Designing a nanobody against Hyphomicrobiales acylphosphatase

The target is acylphosphatase from Hyphomicrobiales: MIANVIRHVVFRGRVQGVGFRDFVLEEAAQQGLEGWVRNRADRVSVEAVFSGPGDVVATVIEVCRMGPPAARVDALDQRDGTTQELALGQPGSFVRVPTL

The starting nanobody, numbered sequentially along its chain: QVQLQESGGGLVQPGGSLRLSCAASGDILSFLFNGWYRQSPGKQRELVATILRSGRRYHVYSVKGRFTISRENAKNAWYLQMNSLKPEDTGVYYCHAVDESFQSSWGQGTQVTVSS

All structures and changes in binding described here come from prediction, not measurement.

Step 1. In the binder's CDR1 loop, Phe33 rests on target Ala58, Thr59 and Glu62. In CDR2, Leu52 lies against target Asp55, Val56 and Thr59, and Arg56 hydrogen-bonds to target Gln31. What happens on mutating phenylalanine 33 to tryptophan, leucine 52 to phenylalanine and arginine 56 to tryptophan? Result: Computed binding goes down sharply, and the starting design remains the running best. No reliable pose emerges, so crowding by the larger rings is only a guess.

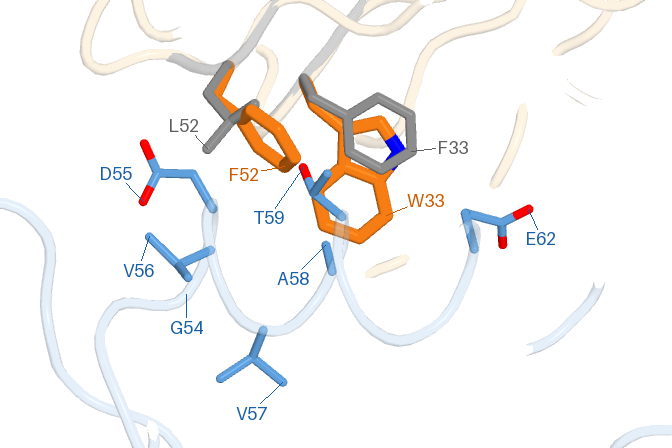
Leucine 52 to phenylalanine and phenylalanine 33 to tryptophan, overlaid on the earlier pose near target Asp55, Thr59 and Glu62, with old side chains gray, new ones orange and target residues blue. In every panel, a dashed line is a polar contact in that particular model; the text goes by what most predictions agree on, which may be fewer bonds.

Step 2. Binder Leu32 in CDR1 touches target Gly54, Asp55 and Ala58, while Arg53 in CDR2 touches target Ile2 and Asp55. How does the design fare with leucine 32 to phenylalanine, phenylalanine 33 to tyrosine and arginine 53 to alanine? Result: Predicted binding is improved, making this the running best. Phe32 additionally reaches Ile2, Ala53 keeps the arginine's partners, and Tyr33 touches only Thr59. Binder Val98 gains contact with Glu62, although binder Tyr37 loses its hydrogen bond there and binder Leu47 and Tyr58 leave target Val63. The wider nonpolar coverage by Phe32 may help, but no mutation is isolated.

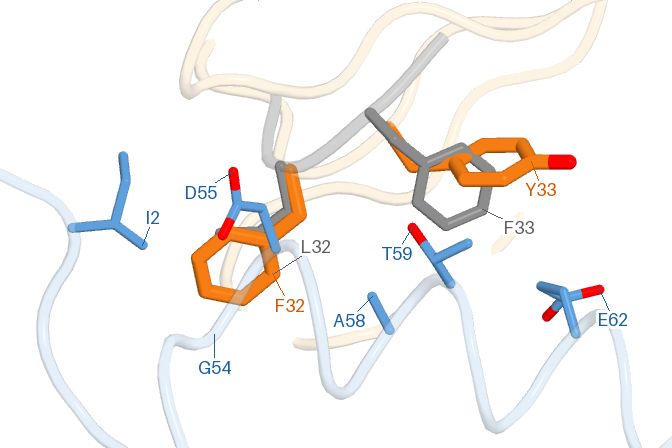
Leucine 32 to phenylalanine and phenylalanine 33 to tyrosine, with target Ile2, Asp55, Ala58 and Thr59.

Step 3. Binder Tyr33 now sits on target Thr59, and Ala53 on target Ile2 and Asp55. What follows from tyrosine 33 to tryptophan with alanine 53 to phenylalanine? Result: The pair is strongly disfavored by the calculation and is dropped. As in the earlier variant with Trp33, the binder cannot be placed with confidence, suggesting that tryptophan may be too bulky here.

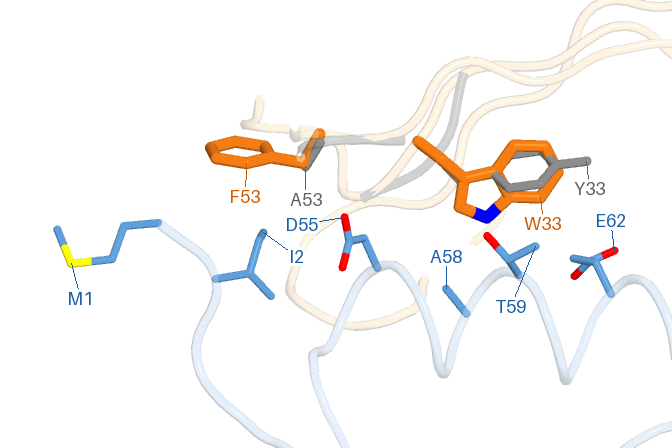
Alanine 53 to phenylalanine and tyrosine 33 to tryptophan, near target Ile2, Asp55 and Thr59.

Step 4. Binder Leu52 contacts target Asp55 and Val56, whereas Tyr58 in CDR2 has no lasting partner. What is the effect of leucine 52 to serine and tyrosine 58 to serine? Result: Computed binding goes up, and this becomes the running best. Ser52 hydrogen-bonds to Asp55, while Ser58 stays clear of the target. A small hydroxyl group probably suits the aspartate's carboxylate better than a hydrocarbon does.

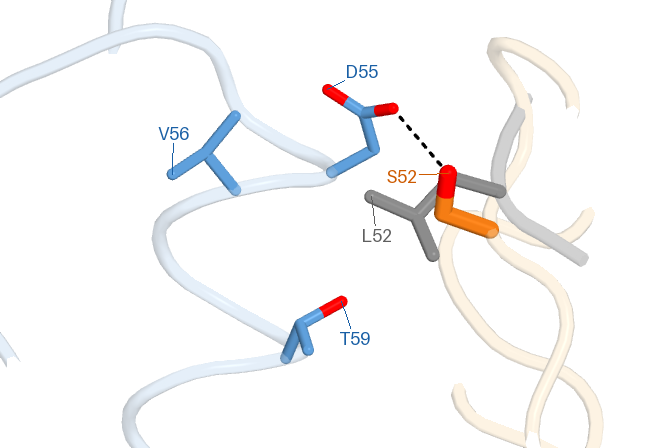
Leucine 52 to serine, beside target Asp55, Val56 and Thr59.

Step 5. In the running best, binder Tyr33 spans target Ala58, Thr59 and Glu62, and both Ser52 and Ala53 meet target Asp55. What comes of tyrosine 33 to phenylalanine, serine 52 to glycine and alanine 53 to valine? Result: Predicted binding is greatly reduced, so the running best stands. Gly52 loses Asp55 and Phe33 loses Ala58, although Val53 reaches Ile2 and binder Tyr37 regains its bond to Glu62. The missing serine hydrogen bond is a plausible cause.

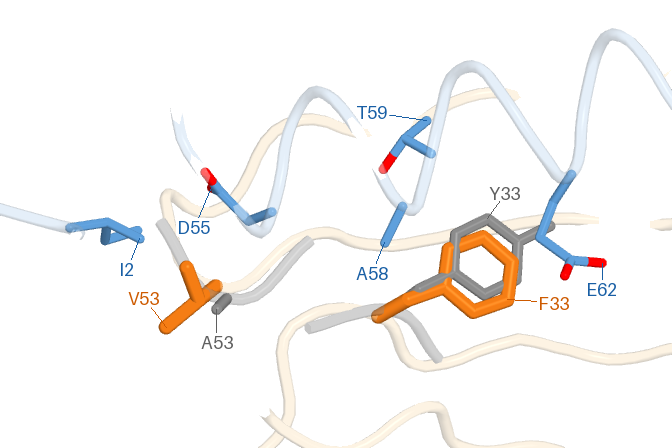
Tyrosine 33 to phenylalanine and alanine 53 to valine, with target Ile2, Asp55, Thr59 and Glu62.

Step 6. Binder Ser54 in CDR2 hydrogen-bonds to target Asp55 through both backbone and side chain, and His96 in CDR3 lies against target Glu62. How do serine 54 to aspartate and histidine 96 to arginine perform? Result: They are predicted to destabilize the complex severely and are set aside. There is no dependable pose to inspect, but an aspartate would be expected to repel Asp55.

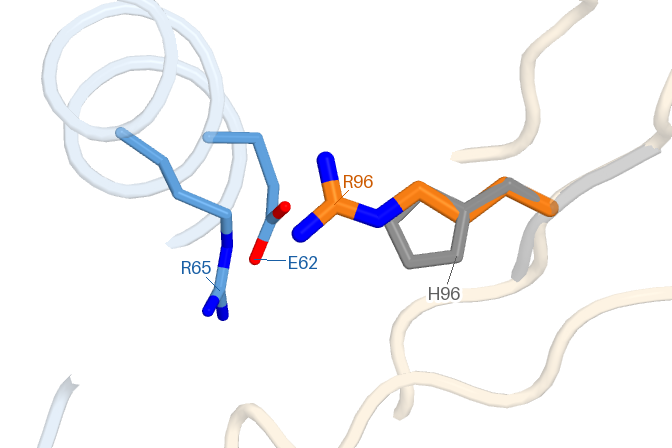
Histidine 96 to arginine, overlaid on the earlier pose near target Glu62 and Arg65.

Step 7. Binder Tyr33 still covers target Ala58, Thr59 and Glu62, with Ala53 against target Asp55. What about tyrosine 33 to histidine and alanine 53 to tyrosine? Result: The combination is predicted to be harmful and is not kept. His33 hydrogen-bonds to Thr59 and still touches Glu62 but leaves Ala58, while Tyr53 adds Ile2. The new contacts may not repay the lost nonpolar packing.

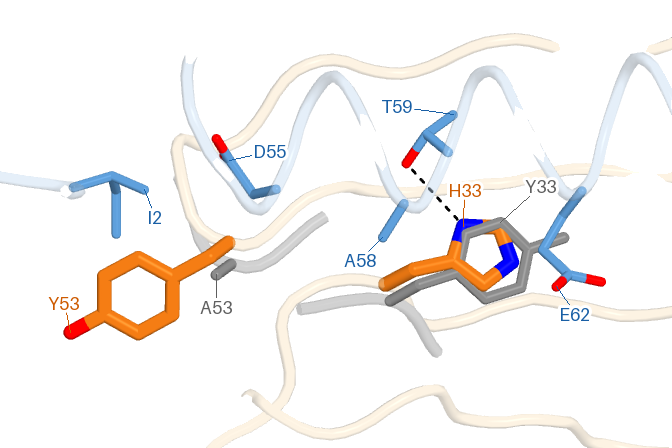
Tyrosine 33 to histidine and alanine 53 to tyrosine, near target Ile2, Asp55, Ala58 and Thr59.

Step 8. With binder Tyr33 on that same patch and Ser54 bonded to target Asp55, what do tyrosine 33 to isoleucine and serine 54 to histidine do? Result: Computed binding goes down steeply, leaving the running best in place. Ile33 keeps the tyrosine's partners, and binder Tyr37 bonds to Glu62. His54 still hydrogen-bonds to Asp55, but the backbone bond disappears, so the larger side chain may disturb the loop's close fit.

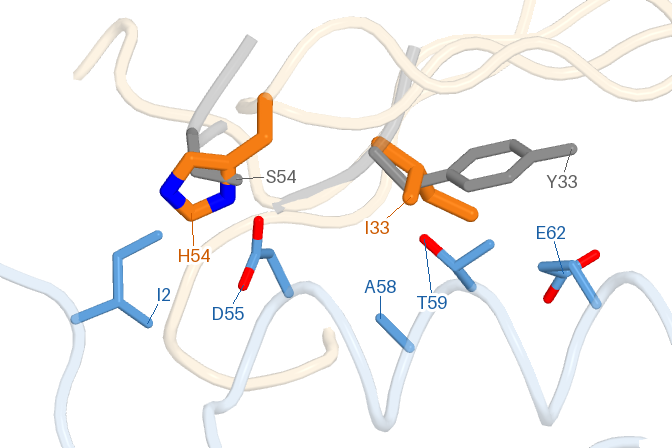
Tyrosine 33 to isoleucine and serine 54 to histidine, with target Asp55, Ala58, Thr59 and Glu62.

Step 9. Binder Phe32 covers target Ile2, Gly54, Asp55 and Ala58, and Arg56 bonds to target Gln31. What is the outcome of phenylalanine 32 to valine with arginine 56 to tyrosine? Result: The calculation strongly disfavors the pair, which is discarded. Val32 reaches only Asp55, Tyr56 merely grazes Gln31, and binder Ala53 loses Asp55. Both the reduced packing and the lost hydrogen bond could contribute.

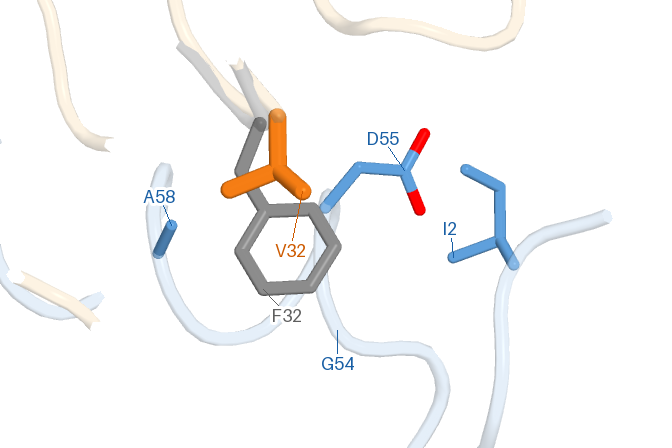
Phenylalanine 32 to valine, beside target Ile2, Gly54, Asp55 and Ala58.

Step 10. Binder Val98 in CDR3 touches target Glu62. What if phenylalanine 32 to valine, on the patch around target Ala58, is paired instead with valine 98 to alanine? Result: Predicted binding is again much reduced, and neither mutation is kept. No trustworthy pose is found. The mutation shared with the previous step suggests that valine is too short for position 32.

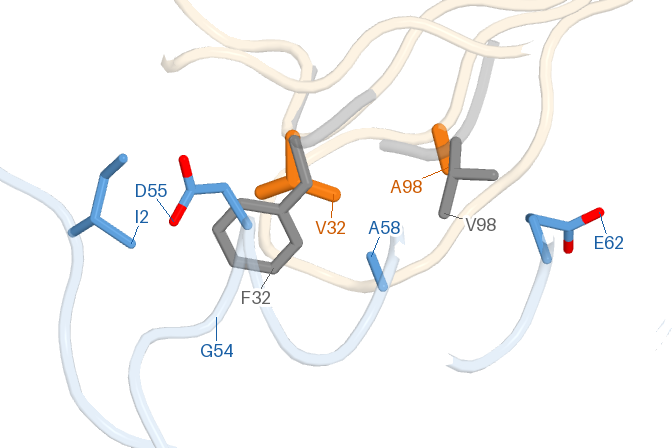
Phenylalanine 32 to valine and valine 98 to alanine, near target Ile2, Ala58 and Glu62.

Step 11. In CDR3, binder Phe102 nestles against target Val5, Arg7, Gly54, Val57 and Ala58, while Ser101 makes no steady contact. Phe32 shares Gly54 and Ala58. How do phenylalanine 32 to tryptophan, serine 101 to alanine and phenylalanine 102 to valine fare? Result: They are predicted to be very harmful, and the running best holds. Without a reliable pose the cause is uncertain, though both phenylalanines may be well matched in size to their sites.

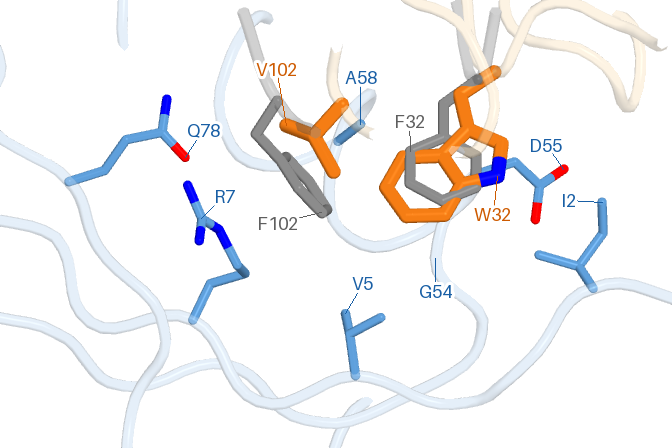
Phenylalanine 32 to tryptophan and phenylalanine 102 to valine, with target Ile2, Val5, Arg7 and Ala58.

Step 12. Binder His96 touches target Glu62, and Phe102 occupies the patch around target Val5 and Val57. What results from histidine 96 to lysine and phenylalanine 102 to tryptophan? Result: Computed binding goes down, so the pair is dropped. Lys96 forms a salt bridge with Glu62, and binder Tyr37 bonds there too, but Trp102 loses Gly54 and Val57. A poorer ring fit may outweigh the charge pairing.

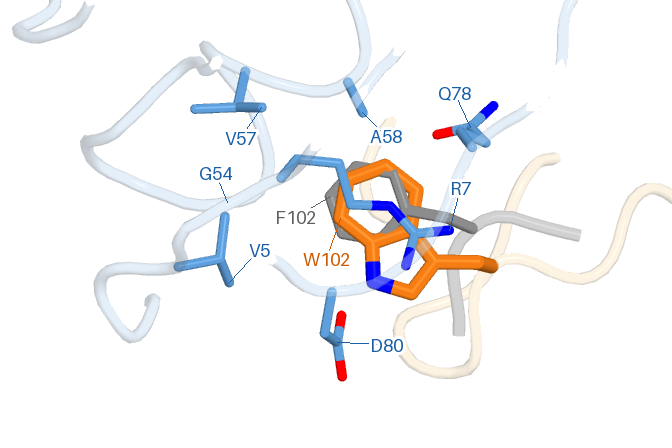
Phenylalanine 102 to tryptophan, beside target Val5, Arg7, Val57 and Ala58.

Step 13. Binder His96 and Phe102 retain those target partners, and Ser101 has none. What happens with histidine 96 to tyrosine, serine 101 to threonine and phenylalanine 102 to isoleucine? Result: The set is predicted to destabilize the complex greatly and is not adopted. The binder's placement is uncertain, but a branched side chain may be a poor substitute for the flat ring at 102.

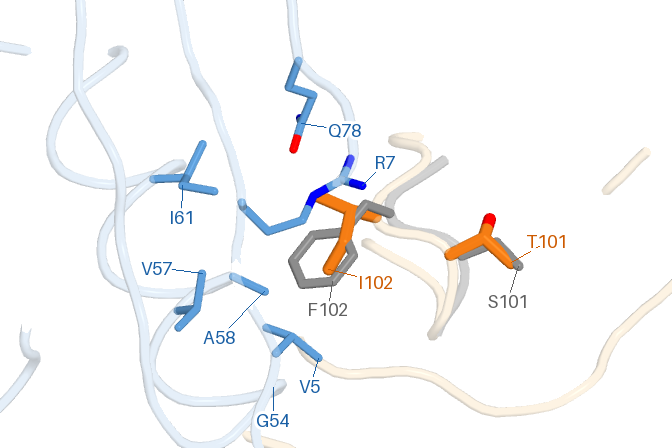
Phenylalanine 102 to isoleucine and serine 101 to threonine, overlaid on the earlier pose near target Val5, Arg7 and Val57.

Step 14. Binder Phe32 stretches from target Ile2 to Ala58, and Ser52 bonds to target Asp55. How does the design respond to phenylalanine 32 to methionine and serine 52 to aspartate? Result: Predicted binding is sharply reduced, and the running best stays. Met32 keeps only Gly54 and Asp55, while Asp52 puts a negative charge beside Asp55. Repulsion and thinner packing are both likely costs.

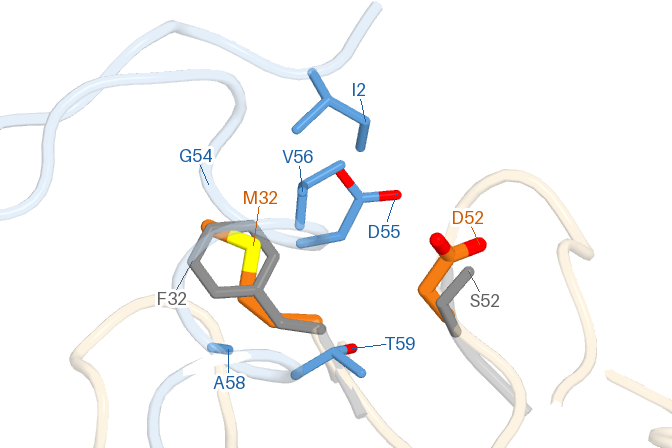
Phenylalanine 32 to methionine and serine 52 to aspartate, with target Ile2, Asp55 and Ala58.

Step 15. Binder Tyr33 lies on target Ala58, Thr59 and Glu62, while Ser58 has no steady partner. What follows from tyrosine 33 to isoleucine with serine 58 to tyrosine? Result: The pair is favored by the calculation and becomes the running best. Ile33 preserves the tyrosine's contacts, and the restored Tyr58 meets target Val63, as does binder Leu47. Binder Tyr37 bonds to Glu62, while Val98 largely leaves it. Renewed packing on Val63 may explain the gain, and the contrast with step 8 points toward His54 as the liability there.

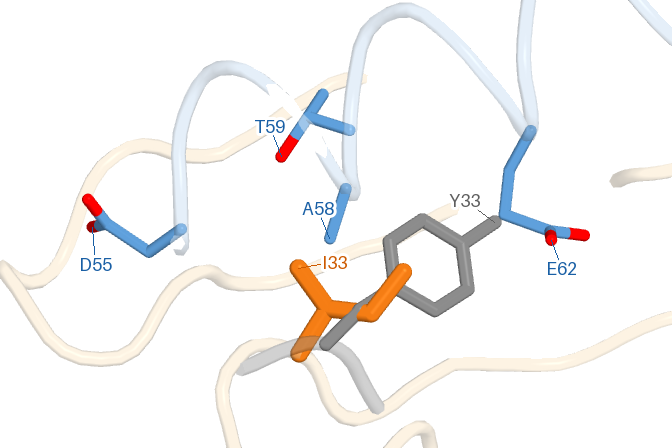
Tyrosine 33 to isoleucine, beside target Ala58, Thr59 and Glu62.

Step 16. Binder Tyr58 now touches target Val63, Phe102 contacts target Val5, Arg7, Val57 and Ala58, and Ser104 in CDR3 has no regular contact. What do tyrosine 58 to leucine, phenylalanine 102 to valine and serine 104 to asparagine do? Result: Computed binding goes down heavily, and none is kept. No convincing pose emerges. Val102 also appears in step 11, making loss of the ring the leading suspect.

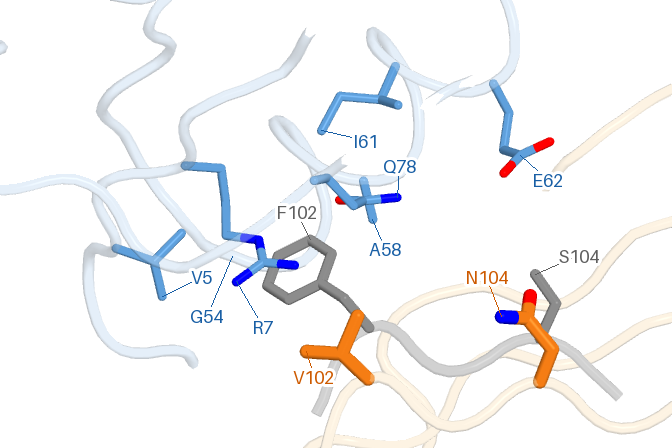
Phenylalanine 102 to valine and serine 104 to asparagine, near target Val5, Arg7, Ala58 and Glu62.

Step 17. Binder Val98 only brushes target Ala58 and Glu62, while Phe102 sits on the patch around target Val5. What is the effect of valine 98 to tyrosine and phenylalanine 102 to glutamine? Result: The pair is predicted to be highly harmful and is discarded. The pose is unresolved, but a polar amide would be expected to suit this largely nonpolar patch poorly.

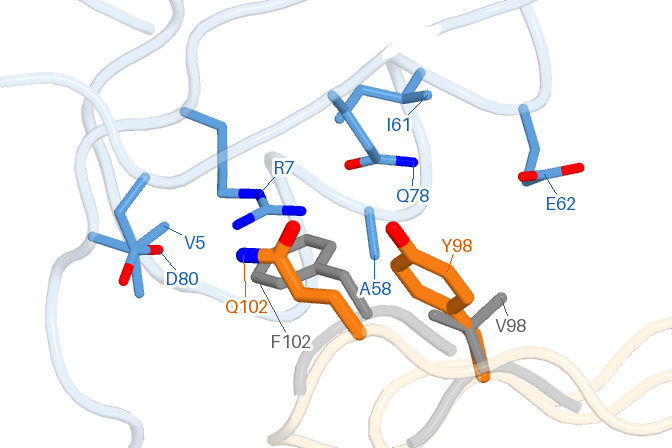
Phenylalanine 102 to glutamine and valine 98 to tyrosine, overlaid on the earlier pose near target Val5, Arg7 and Glu62.

The best design overall comes from step 15, with a confidently modelled interface and much better predicted binding than the start. It carries leucine 32 to phenylalanine, phenylalanine 33 to isoleucine, leucine 52 to serine and arginine 53 to alanine: QVQLQESGGGLVQPGGSLRLSCAASGDILSFFINGWYRQSPGKQRELVATISASGRRYHVYSVKGRFTISRENAKNAWYLQMNSLKPEDTGVYYCHAVDESFQSSWGQGTQVTVSS

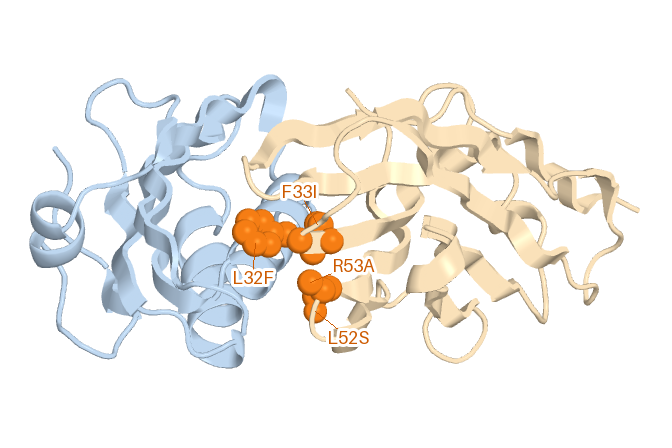
The final complex, with the target pale blue, the binder pale orange and side chains that differ from the start as orange spheres.

The predictions favor a binder that combines nonpolar packing along the target helix from Gly54 to Met66 with hydrogen bonds to its polar side chains. They favor phenylalanine at binder position 32, over target Ile2 and Ala58, and at 102, over Val5, Arg7 and Val57. Isoleucine suits position 33, with tyrosine also accommodated, while binder Leu47 and Tyr58 cover target Val63. Target Asp55 appears best served by small residues: hydrogen-bonding serines at 52 and 54, with alanine at 53. Binder Arg56 bonds to target Gln31, and Tyr37 and His96 meet target Glu62.

The calculations argue against acidic residues beside Asp55, bulk at 54, tryptophan at 33 and the tested replacements for Phe32 and Phe102. Because every step combines mutations, these preferences remain inferences about the individual positions.